Scientist: The target is an IDEAL domain-containing protein from Bacillales: MYTDERKEERKHVSWHEVLREIASLDGQERTLVHAAYGDHVDLVVSGGDAGYVLIQWKEYAREIRHYVLTTKQIDVEVTGRIITVEGEGLPVPADWAISLEQAIPLLGDLLQTCEQKENADLQWLLLETEPAQMS

The starting nanobody is: QVQLQESGGGLVQPGGSLRLSCAASGFPLFLPPMSWVRQAPGEGREWVSSIGLSKYEKYYADSVKGRFTIARDNVKNTLYLLMDSLKSDDTAVYYCARSYWTGGKPRYDYWGQGTQVTVSS

Folding the sequences together gives this model.
Amino acid sequence: MYTDERKEERKHVSWHEVLREIASLDGQERTLVHAAYGDHVDLVVSGGDAGYVLIQWKEYAREIRHYVLTTKQIDVEVTGRIITVEGEGLPVPADWAISLEQAIPLLGDLLQTCEQKENADLQWLLLETEPAQMS
Amino acid sequence: QVQLQESGGGLVQPGGSLRLSCAASGFPLFLPPMSWVRQAPGEGREWVSSIGLSKYEKYYADSVKGRFTIARDNVKNTLYLLMDSLKSDDTAVYYCARSYWTGGKPRYDYWGQGTQVTVSS
């Protein structure tokens, strides 16, 4: 697990520890948690401004699958939000800015089982398009 | 649809500078790691630089470290390579590539068309 507050990777951390770091994101000194499960899965949670985060899930197998968690609850007057990562503003669509309070139960289950789940308000969006094959 | 379009190449003298640009569309370019890769005539592709989500995730090949700078503009969705102190060995076609890391090595799934950089007196 890597966090921008510590600026170092920690290995063999529990899923409880990862979730605690995610819950502590504040958009200030604590803006990034990157947790890897071997060489095949990454969870990246970024931001924390006003309790909003960008959540990414990456699977590395024969194909790469890159997901973003989205919300079905959209304020129609908000087209985008800025997610702060280490002082850099990242513009994202409004439905990609997930409240920490809403995300924590789903992230807890994800970290424990390594299985994506959805609920009435949250769904995973696959970002993969047609890749250019090199070989 | 994902598109990557490089620009800013050209002919420069040794010791000169160039700024390469890569306009990305179809995805926010900060989500995946992004890379610059170059290919000199008659040679294989050589990794030059990569940038990730964290501002500390900027990486450079030893041959360009201290001379080249990778950067991005998230508003314009554009990746840059600022090249200083150019040498004849830097002559190549430079590609912008969308990349993902696994096991310490990048896998590239999208490439631009490339822009020619020629360093010659």
């Amino acid at each position: 697990m890597y966090t921008d507050e510590r600026k170092e990777e920690r290995k063999h951390v529990s899923w409880h520890e990862v979730l605690r770091e995610i819950a502590s994101l504040d958009g200030q000194e604590r803006t990034l948690v990157h947790a890897a499960y071997g060489d095949h899965v990454d969870l990246v949670v970024s931001g924390g401004d006003a309790g909003y985060v960008l959540i990414q899930w990456k699977e590395y197998a024969r194909e790469i699958r890159h997901y973003v968690l989205t919300t079905k609850q959209i304020d129609v007057e908000v087209t985008g939000r800025i997610i702060t990562v280490e002082g850099e503003g990242l513009p994202v669509p409004a439905d990609w800015a997930i409240s920490l309070e809403q995300a924590i139960p789903l992230l807890g289950d994800l970290l424990q089982t390594c299985e994506q789940k959805e609920n009435a308000d949250l769904q995973w969006l696959l970002l993969e398009t047609e890749p250019a094959q090199m070989s | 649809q994902v598109q990557l379009q490089e620009s800013g190449g050209g002919l420069v003298q040794p010791g000169g500078s160039l700024r390469l640009s890569c306009a990305a569309s179809g995805f926010p370019l900060f989500l995946p790691p992004m890379s610059w890769v170059r290919q000199a005539p008659g040679e294989g592709r050589e990794w030059v630089s990569s940038i990730g989500l964290s501002k500390y995730e900027k990486y450079y090949a030893d041959s360009v470290k201290g001379r080249f700078t990778i950067a991005r503009d998230n508003v314009k969705n554009t990746l840059y390579l600022l090249m200083d102190s150019l040498k004849s060995d830097d002559t190549a076609v430079y590609y912008c590539a969308r990349s993902y890391w696994t096991g310490g090595k990048p896998r590239y799934d999208y490439w631009g068309q490339g822009t020619q950089v020629t360093v010659s007196s």

Colleague: Structures and outcomes alike are computed here, not measured.

Scientist: Does P32Y in the binder improve the fit with the target?

Colleague: Yes, predicted binding improves greatly. In CDR1, proline only grazes target His66, whereas tyrosine rests against it, probably because its ring reaches farther. Other contacts appear too, including binder Leu53 against target Val44. This variant becomes the parent, the design that further swaps build on.

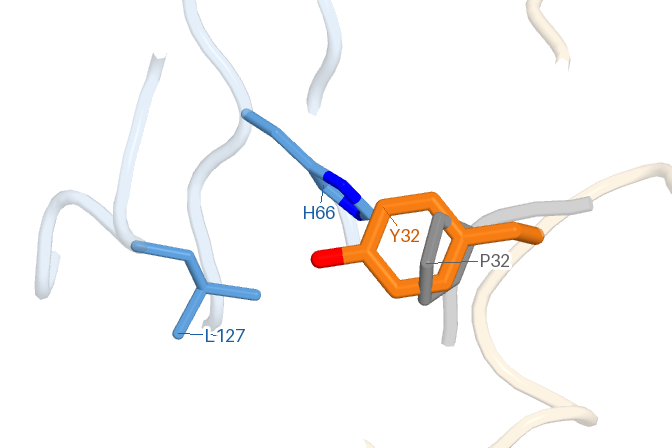
P32Y is shown near target His66 and Leu127, with the old side chain gray, the new one orange and target residues blue. Only one of the repeated predictions is pictured each time, with dashes for its possible hydrogen bonds; a bond that most other predictions lack is treated as absent in the text.

Scientist: Is the L53W variant going to bind worse?

Colleague: No, it is predicted to bind better. In CDR2, leucine meets only target Val44, while tryptophan spans His34, Asp42 and Val44, suggesting that this strand surface suits a broad ring. The pose shifts, and binder Tyr32 and Arg98 engage target Glu128, while binder Glu57 hydrogen-bonds to target His34. Hydrogen bonds to target Lys58 and Tyr2 are lost. Trp53 carries forward.

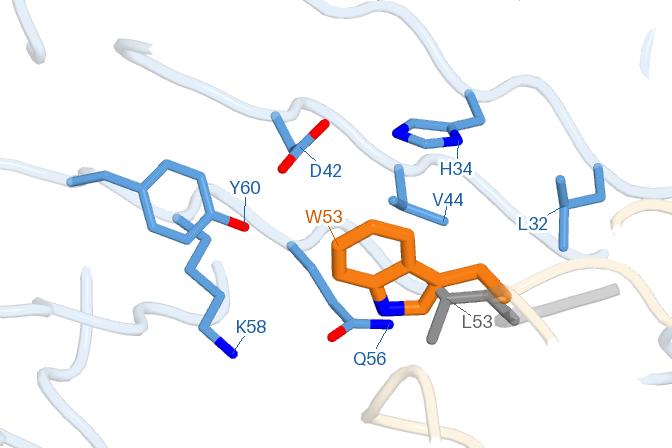
L53W is shown with target His34, Asp42, Val44 and Lys58.

Scientist: S54R would impair recognition of the target. True?

Colleague: True, predicted recognition suffers badly. Ser54 in CDR2 hydrogen-bonds to target Glu86. Arginine might seem a natural partner for glutamate, but the variant has no reliable pose. Crowding is a possible cause, though there are no contacts to confirm it. The parent stays.

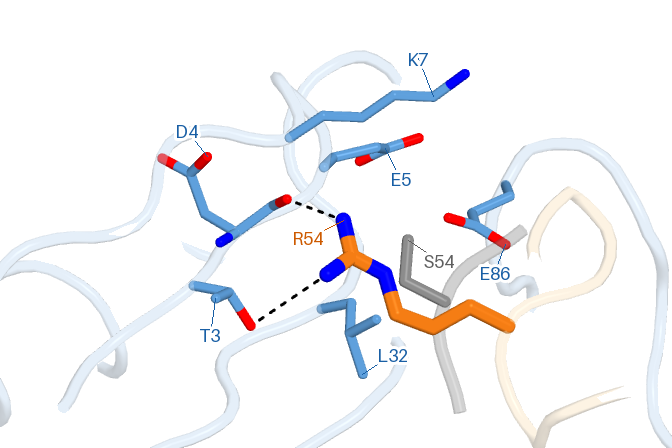
S54R is shown with target Glu5, Leu32 and Glu86.

Scientist: Do K55S and T102A together improve complementarity?

Colleague: No, modelled binding worsens, so neither is kept. At binder position 55 in CDR2, serine still hydrogen-bonds to target Glu86 but loses lysine's packing against it. In CDR3, alanine keeps threonine's contact with target Tyr60 and drops the one with Asp39. Both swaps remove contact surface, and this round cannot separate their effects.

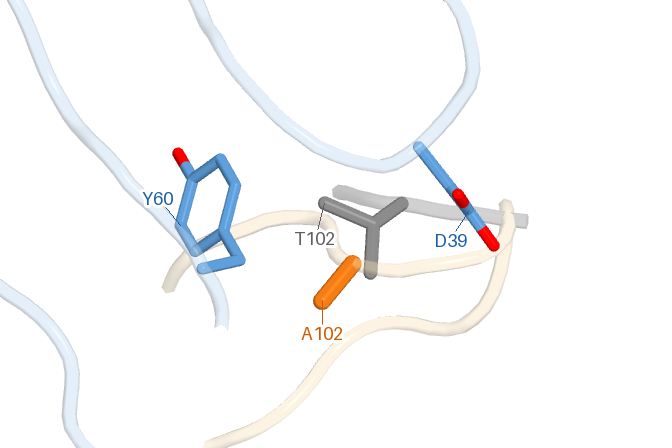
T102A is shown with target Asp39 and Tyr60.

Scientist: Will T102I by itself bind worse?

Colleague: No, about equally in the prediction. Isoleucine gives up target Asp39 but stays against Tyr60. Nonpolar contact with that ring may matter more than threonine's hydroxyl does. The parent is unchanged.

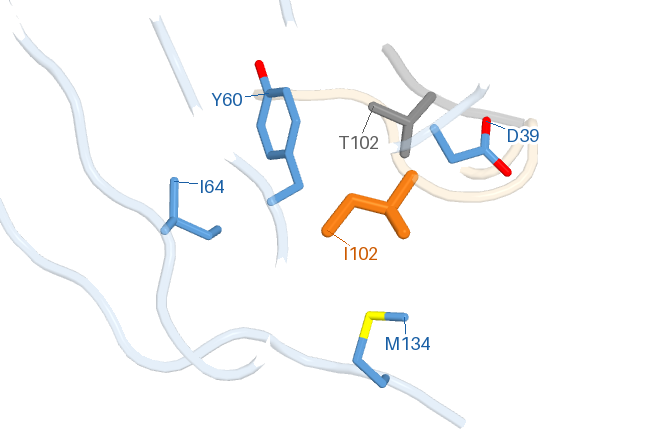
T102I is shown with target Asp39, Tyr60 and Ile64.

Scientist: Is it true that T102N would impair recognition?

Colleague: Yes, recognition is predicted to weaken. Asparagine keeps target Asp39 and adds a hydrogen bond to the backbone of Gly38, but leaves Tyr60. The new bond apparently cannot replace contact with the ring, and the swap is dropped.

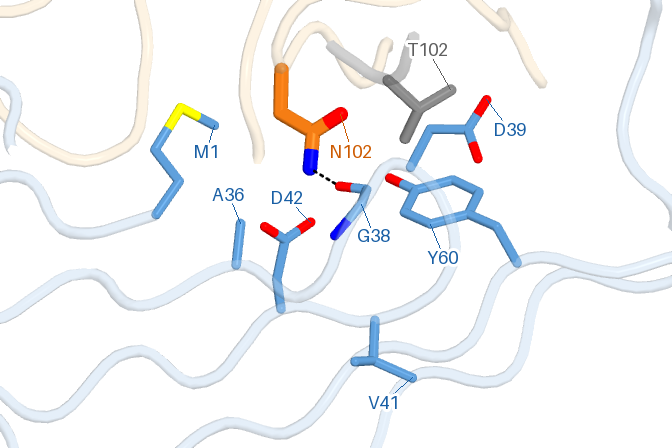
T102N is shown with target Gly38, Asp39 and Tyr60.

Scientist: Does S54L make a better interface?

Colleague: No, computed binding is far worse. Leucine cannot reproduce serine's hydrogen bond to target Glu86, and it brings nonpolar bulk near an acidic group. That explanation is an inference, since no dependable pose emerges. Ser54 stays.

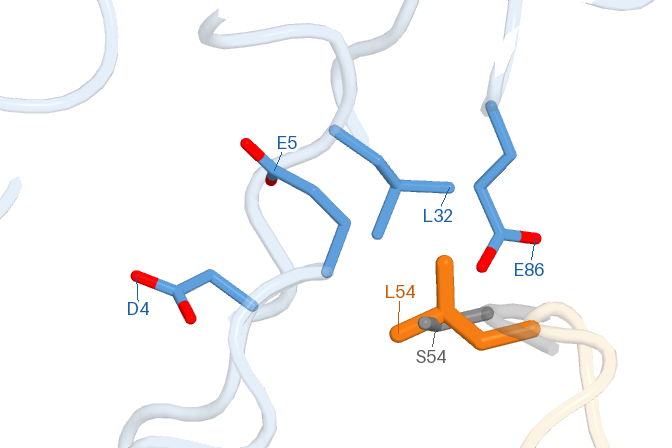
S54L is shown with target Asp4, Glu5, Leu32 and Glu86.

Scientist: Is Y100M going to weaken binding?

Colleague: No, expected binding is about the same. In CDR3, methionine lies against target Tyr60 and Ile64 just as tyrosine does, so this patch seems to need hydrophobic bulk without requiring a ring. The parent keeps Tyr100.

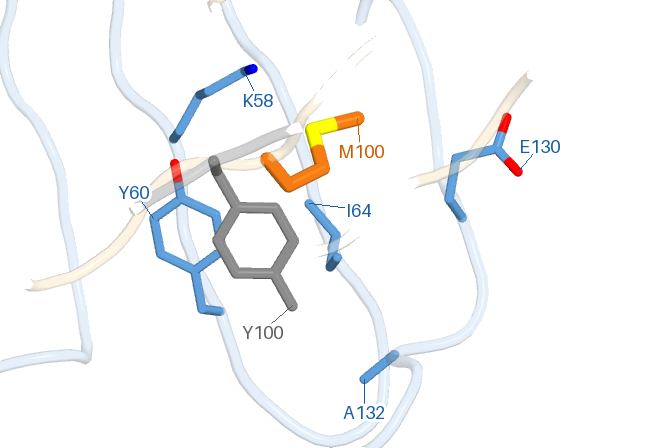
Y100M is shown with target Lys58, Tyr60 and Ile64.

Scientist: Suppose I say S54N impairs recognition. Is that true?

Colleague: True, and the predicted loss is large. Asparagine trades serine's bond to target Glu86 for one to Thr3, and also contacts Glu5 and Leu32. Binder Tyr56 and Arg107 gain contacts too, so more contacts need not mean a better design. With arginine and leucine also faring badly, the site probably needs a small hydrogen-bond donor for target Glu86. The parent stands.

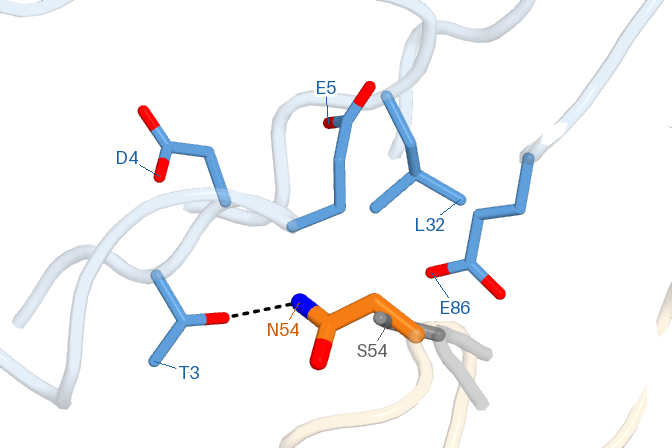
S54N is shown with target Thr3, Glu5, Leu32 and Glu86.

Scientist: Does pairing F30G with Y108F improve the fit?

Colleague: No, predicted binding falls sharply, and both are discarded. Phe30 in CDR1 covers a hydrophobic patch of target Leu54, Leu90 and Val92, while glycine scarcely reaches Leu90. Binder position 108 in CDR3 only skims the target with either ring. Lost packing at position 30 is the likelier cause, although neither swap is isolated.

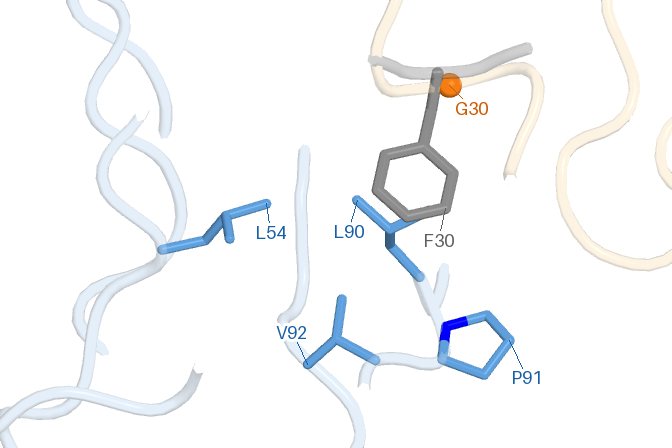
F30G is shown with target Leu54, Leu90 and Val92.

Scientist: Will the variant with T102Y and Y108F bind worse?

Colleague: No, it is expected to bind better. Binder Tyr102 meets target Asp39 and Tyr60 as threonine does, perhaps covering them more fully. Phe108 has no lasting contact, where tyrosine brushes target Gln133, and binder Ser54 gains contact with target Leu32. The contacts point toward position 102, but the credit belongs to the pair, and both join the parent.

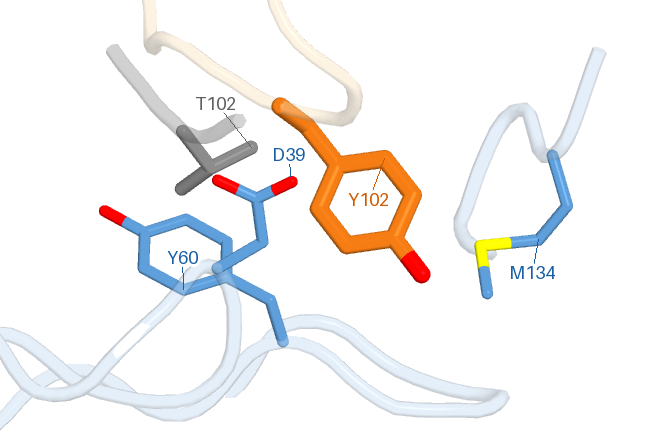
T102Y is shown with target Asp39, Tyr60 and Met134.

Scientist: R107G would hurt recognition. True?

Colleague: Not true, modelled recognition holds steady. Arg107 in CDR3 hydrogen-bonds to the backbone of target Gln133, while glycine makes no persistent contact, and a few other contacts rearrange. That bond appears dispensable, but with no gain the parent retains arginine.

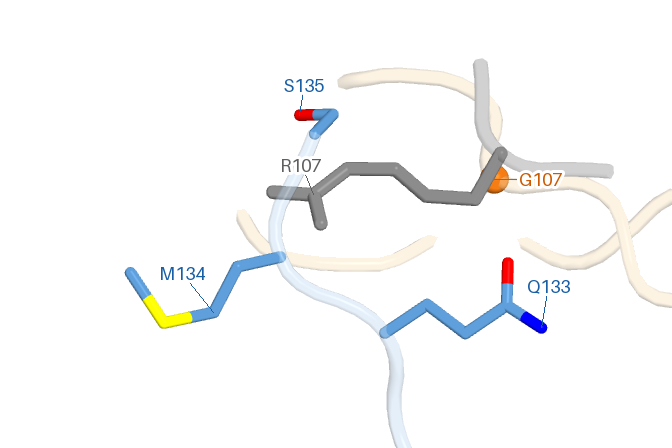
R107G is shown with target Gln133, Met134 and Ser135.

Scientist: Do Y32T and E57L together improve complementarity?

Colleague: No, predicted binding is much worse. In the parent, Tyr32 rests on target His66 and hydrogen-bonds to Glu128, while Glu57 in CDR2 bonds to target Thr3 and His34. Threonine is much shorter than tyrosine, and leucine's side chain cannot hydrogen-bond, so either could be responsible. The variant cannot be placed with confidence, and neither swap is kept.

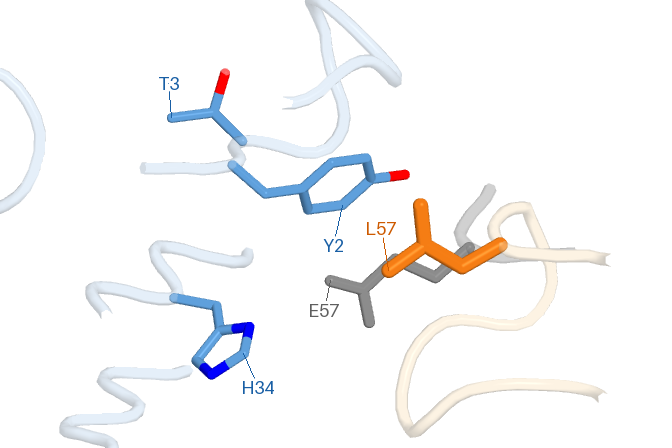
E57L is shown with target Tyr2, Thr3 and His34.

Scientist: Is the Y56W variant going to bind less well?

Colleague: No, computed binding is roughly level. Either ring at this CDR2 position lies against target Glu5 and Lys7. Tryptophan loses contact with target Glu86 and gains a hydrogen bond to the Glu5 backbone, plausibly an even trade. Tyr56 remains.

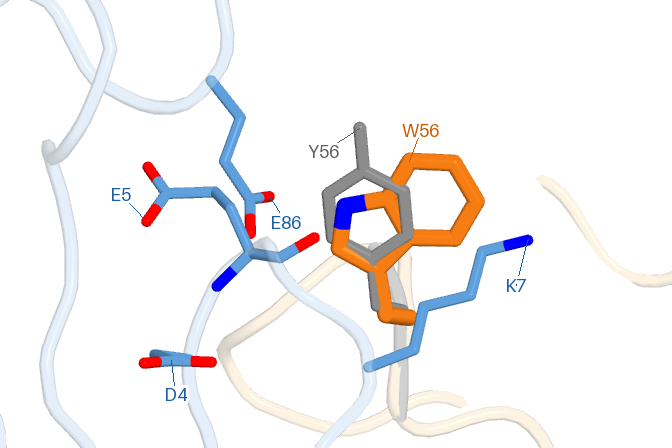
Y56W is shown with target Glu5, Lys7 and Glu86.

Scientist: Is it true that K55S alone would impair recognition?

Colleague: True, predicted recognition declines. Serine again hydrogen-bonds to target Glu86 without the packing that lysine's long chain supplies. Binder Ser54 also loses target Leu32, and binder Tyr102 loses target Asp39. This swap could therefore account for the earlier loss alongside T102A, though alanine's own effect stays unknown. The parent keeps Lys55.

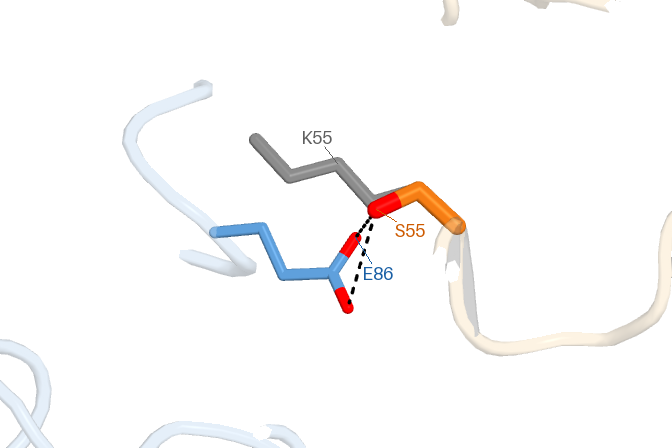
K55S is shown with target Glu86.

Scientist: Does E57N improve the fit at the interface?

Colleague: No, modelled binding worsens. Binder Glu57 both touches and hydrogen-bonds to target Thr3 and His34, whereas asparagine hardly reaches Thr3. Polarity alone seems insufficient without glutamate's length or charge. The parent is retained.

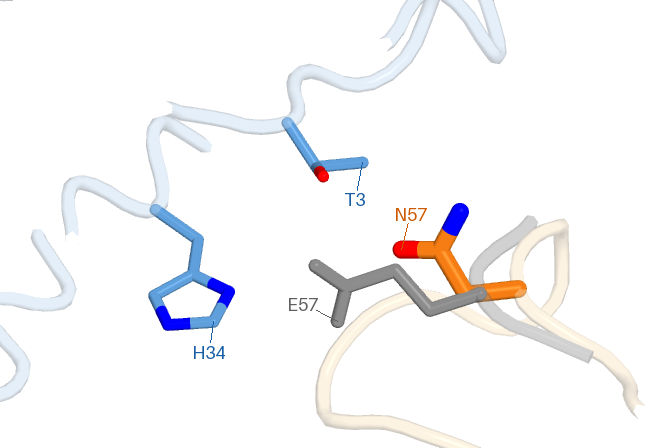
E57N is shown with target Thr3 and His34.

Scientist: Which design ranks highest overall?

Colleague: The one carrying P32Y, L53W, T102Y and Y108F. It has a confidently modelled interface and is predicted to bind far better than the start.

Its sequence is: QVQLQESGGGLVQPGGSLRLSCAASGFPLFLYPMSWVRQAPGEGREWVSSIGWSKYEKYYADSVKGRFTIARDNVKNTLYLLMDSLKSDDTAVYYCARSYWYGGKPRFDYWGQGTQVTVSS

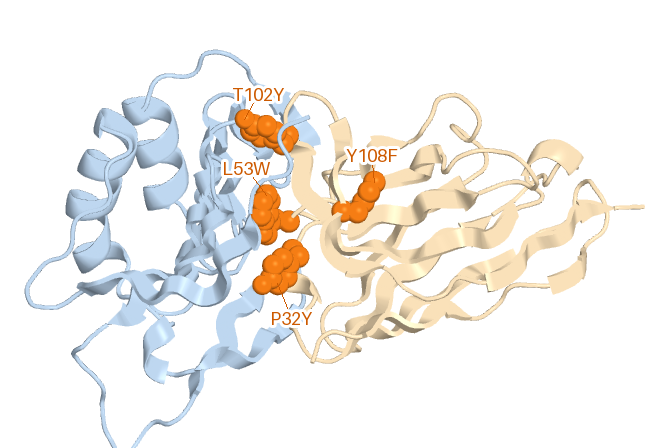
The whole final complex is shown with the target pale blue, the binder pale orange and the side chains that differ from the start as orange spheres.

Scientist: So what does this target want from a binder?

Colleague: The predictions favor aromatic side chains over the target's strands. Binder Phe30 covers target Leu54, Leu90 and Val92, binder Tyr32 reaches target His66 and Glu128, and binder Trp53 spreads across target His34, Asp42, Val44 and Lys58. In CDR3, they favor keeping positions 100 and 102 against target Tyr60. Tyrosine or methionine serves at 100, and tyrosine does best at 102, with the caveat that it comes paired with Y108F.

In CDR2, they favor polar side chains of particular lengths: a small serine at 54 and a long lysine at 55 for target Glu86, and glutamate at 57 for target Thr3 and His34. There is more freedom at binder position 56, which accepts tryptophan, and at 107, which tolerates glycine.

They argue most clearly against enlarging binder Ser54, and also against shortening Lys55 or Glu57, or trading contact with target Tyr60 for a hydrogen bond. Removing the rings at binder positions 30 and 32 looks risky too, though that evidence comes only from paired swaps.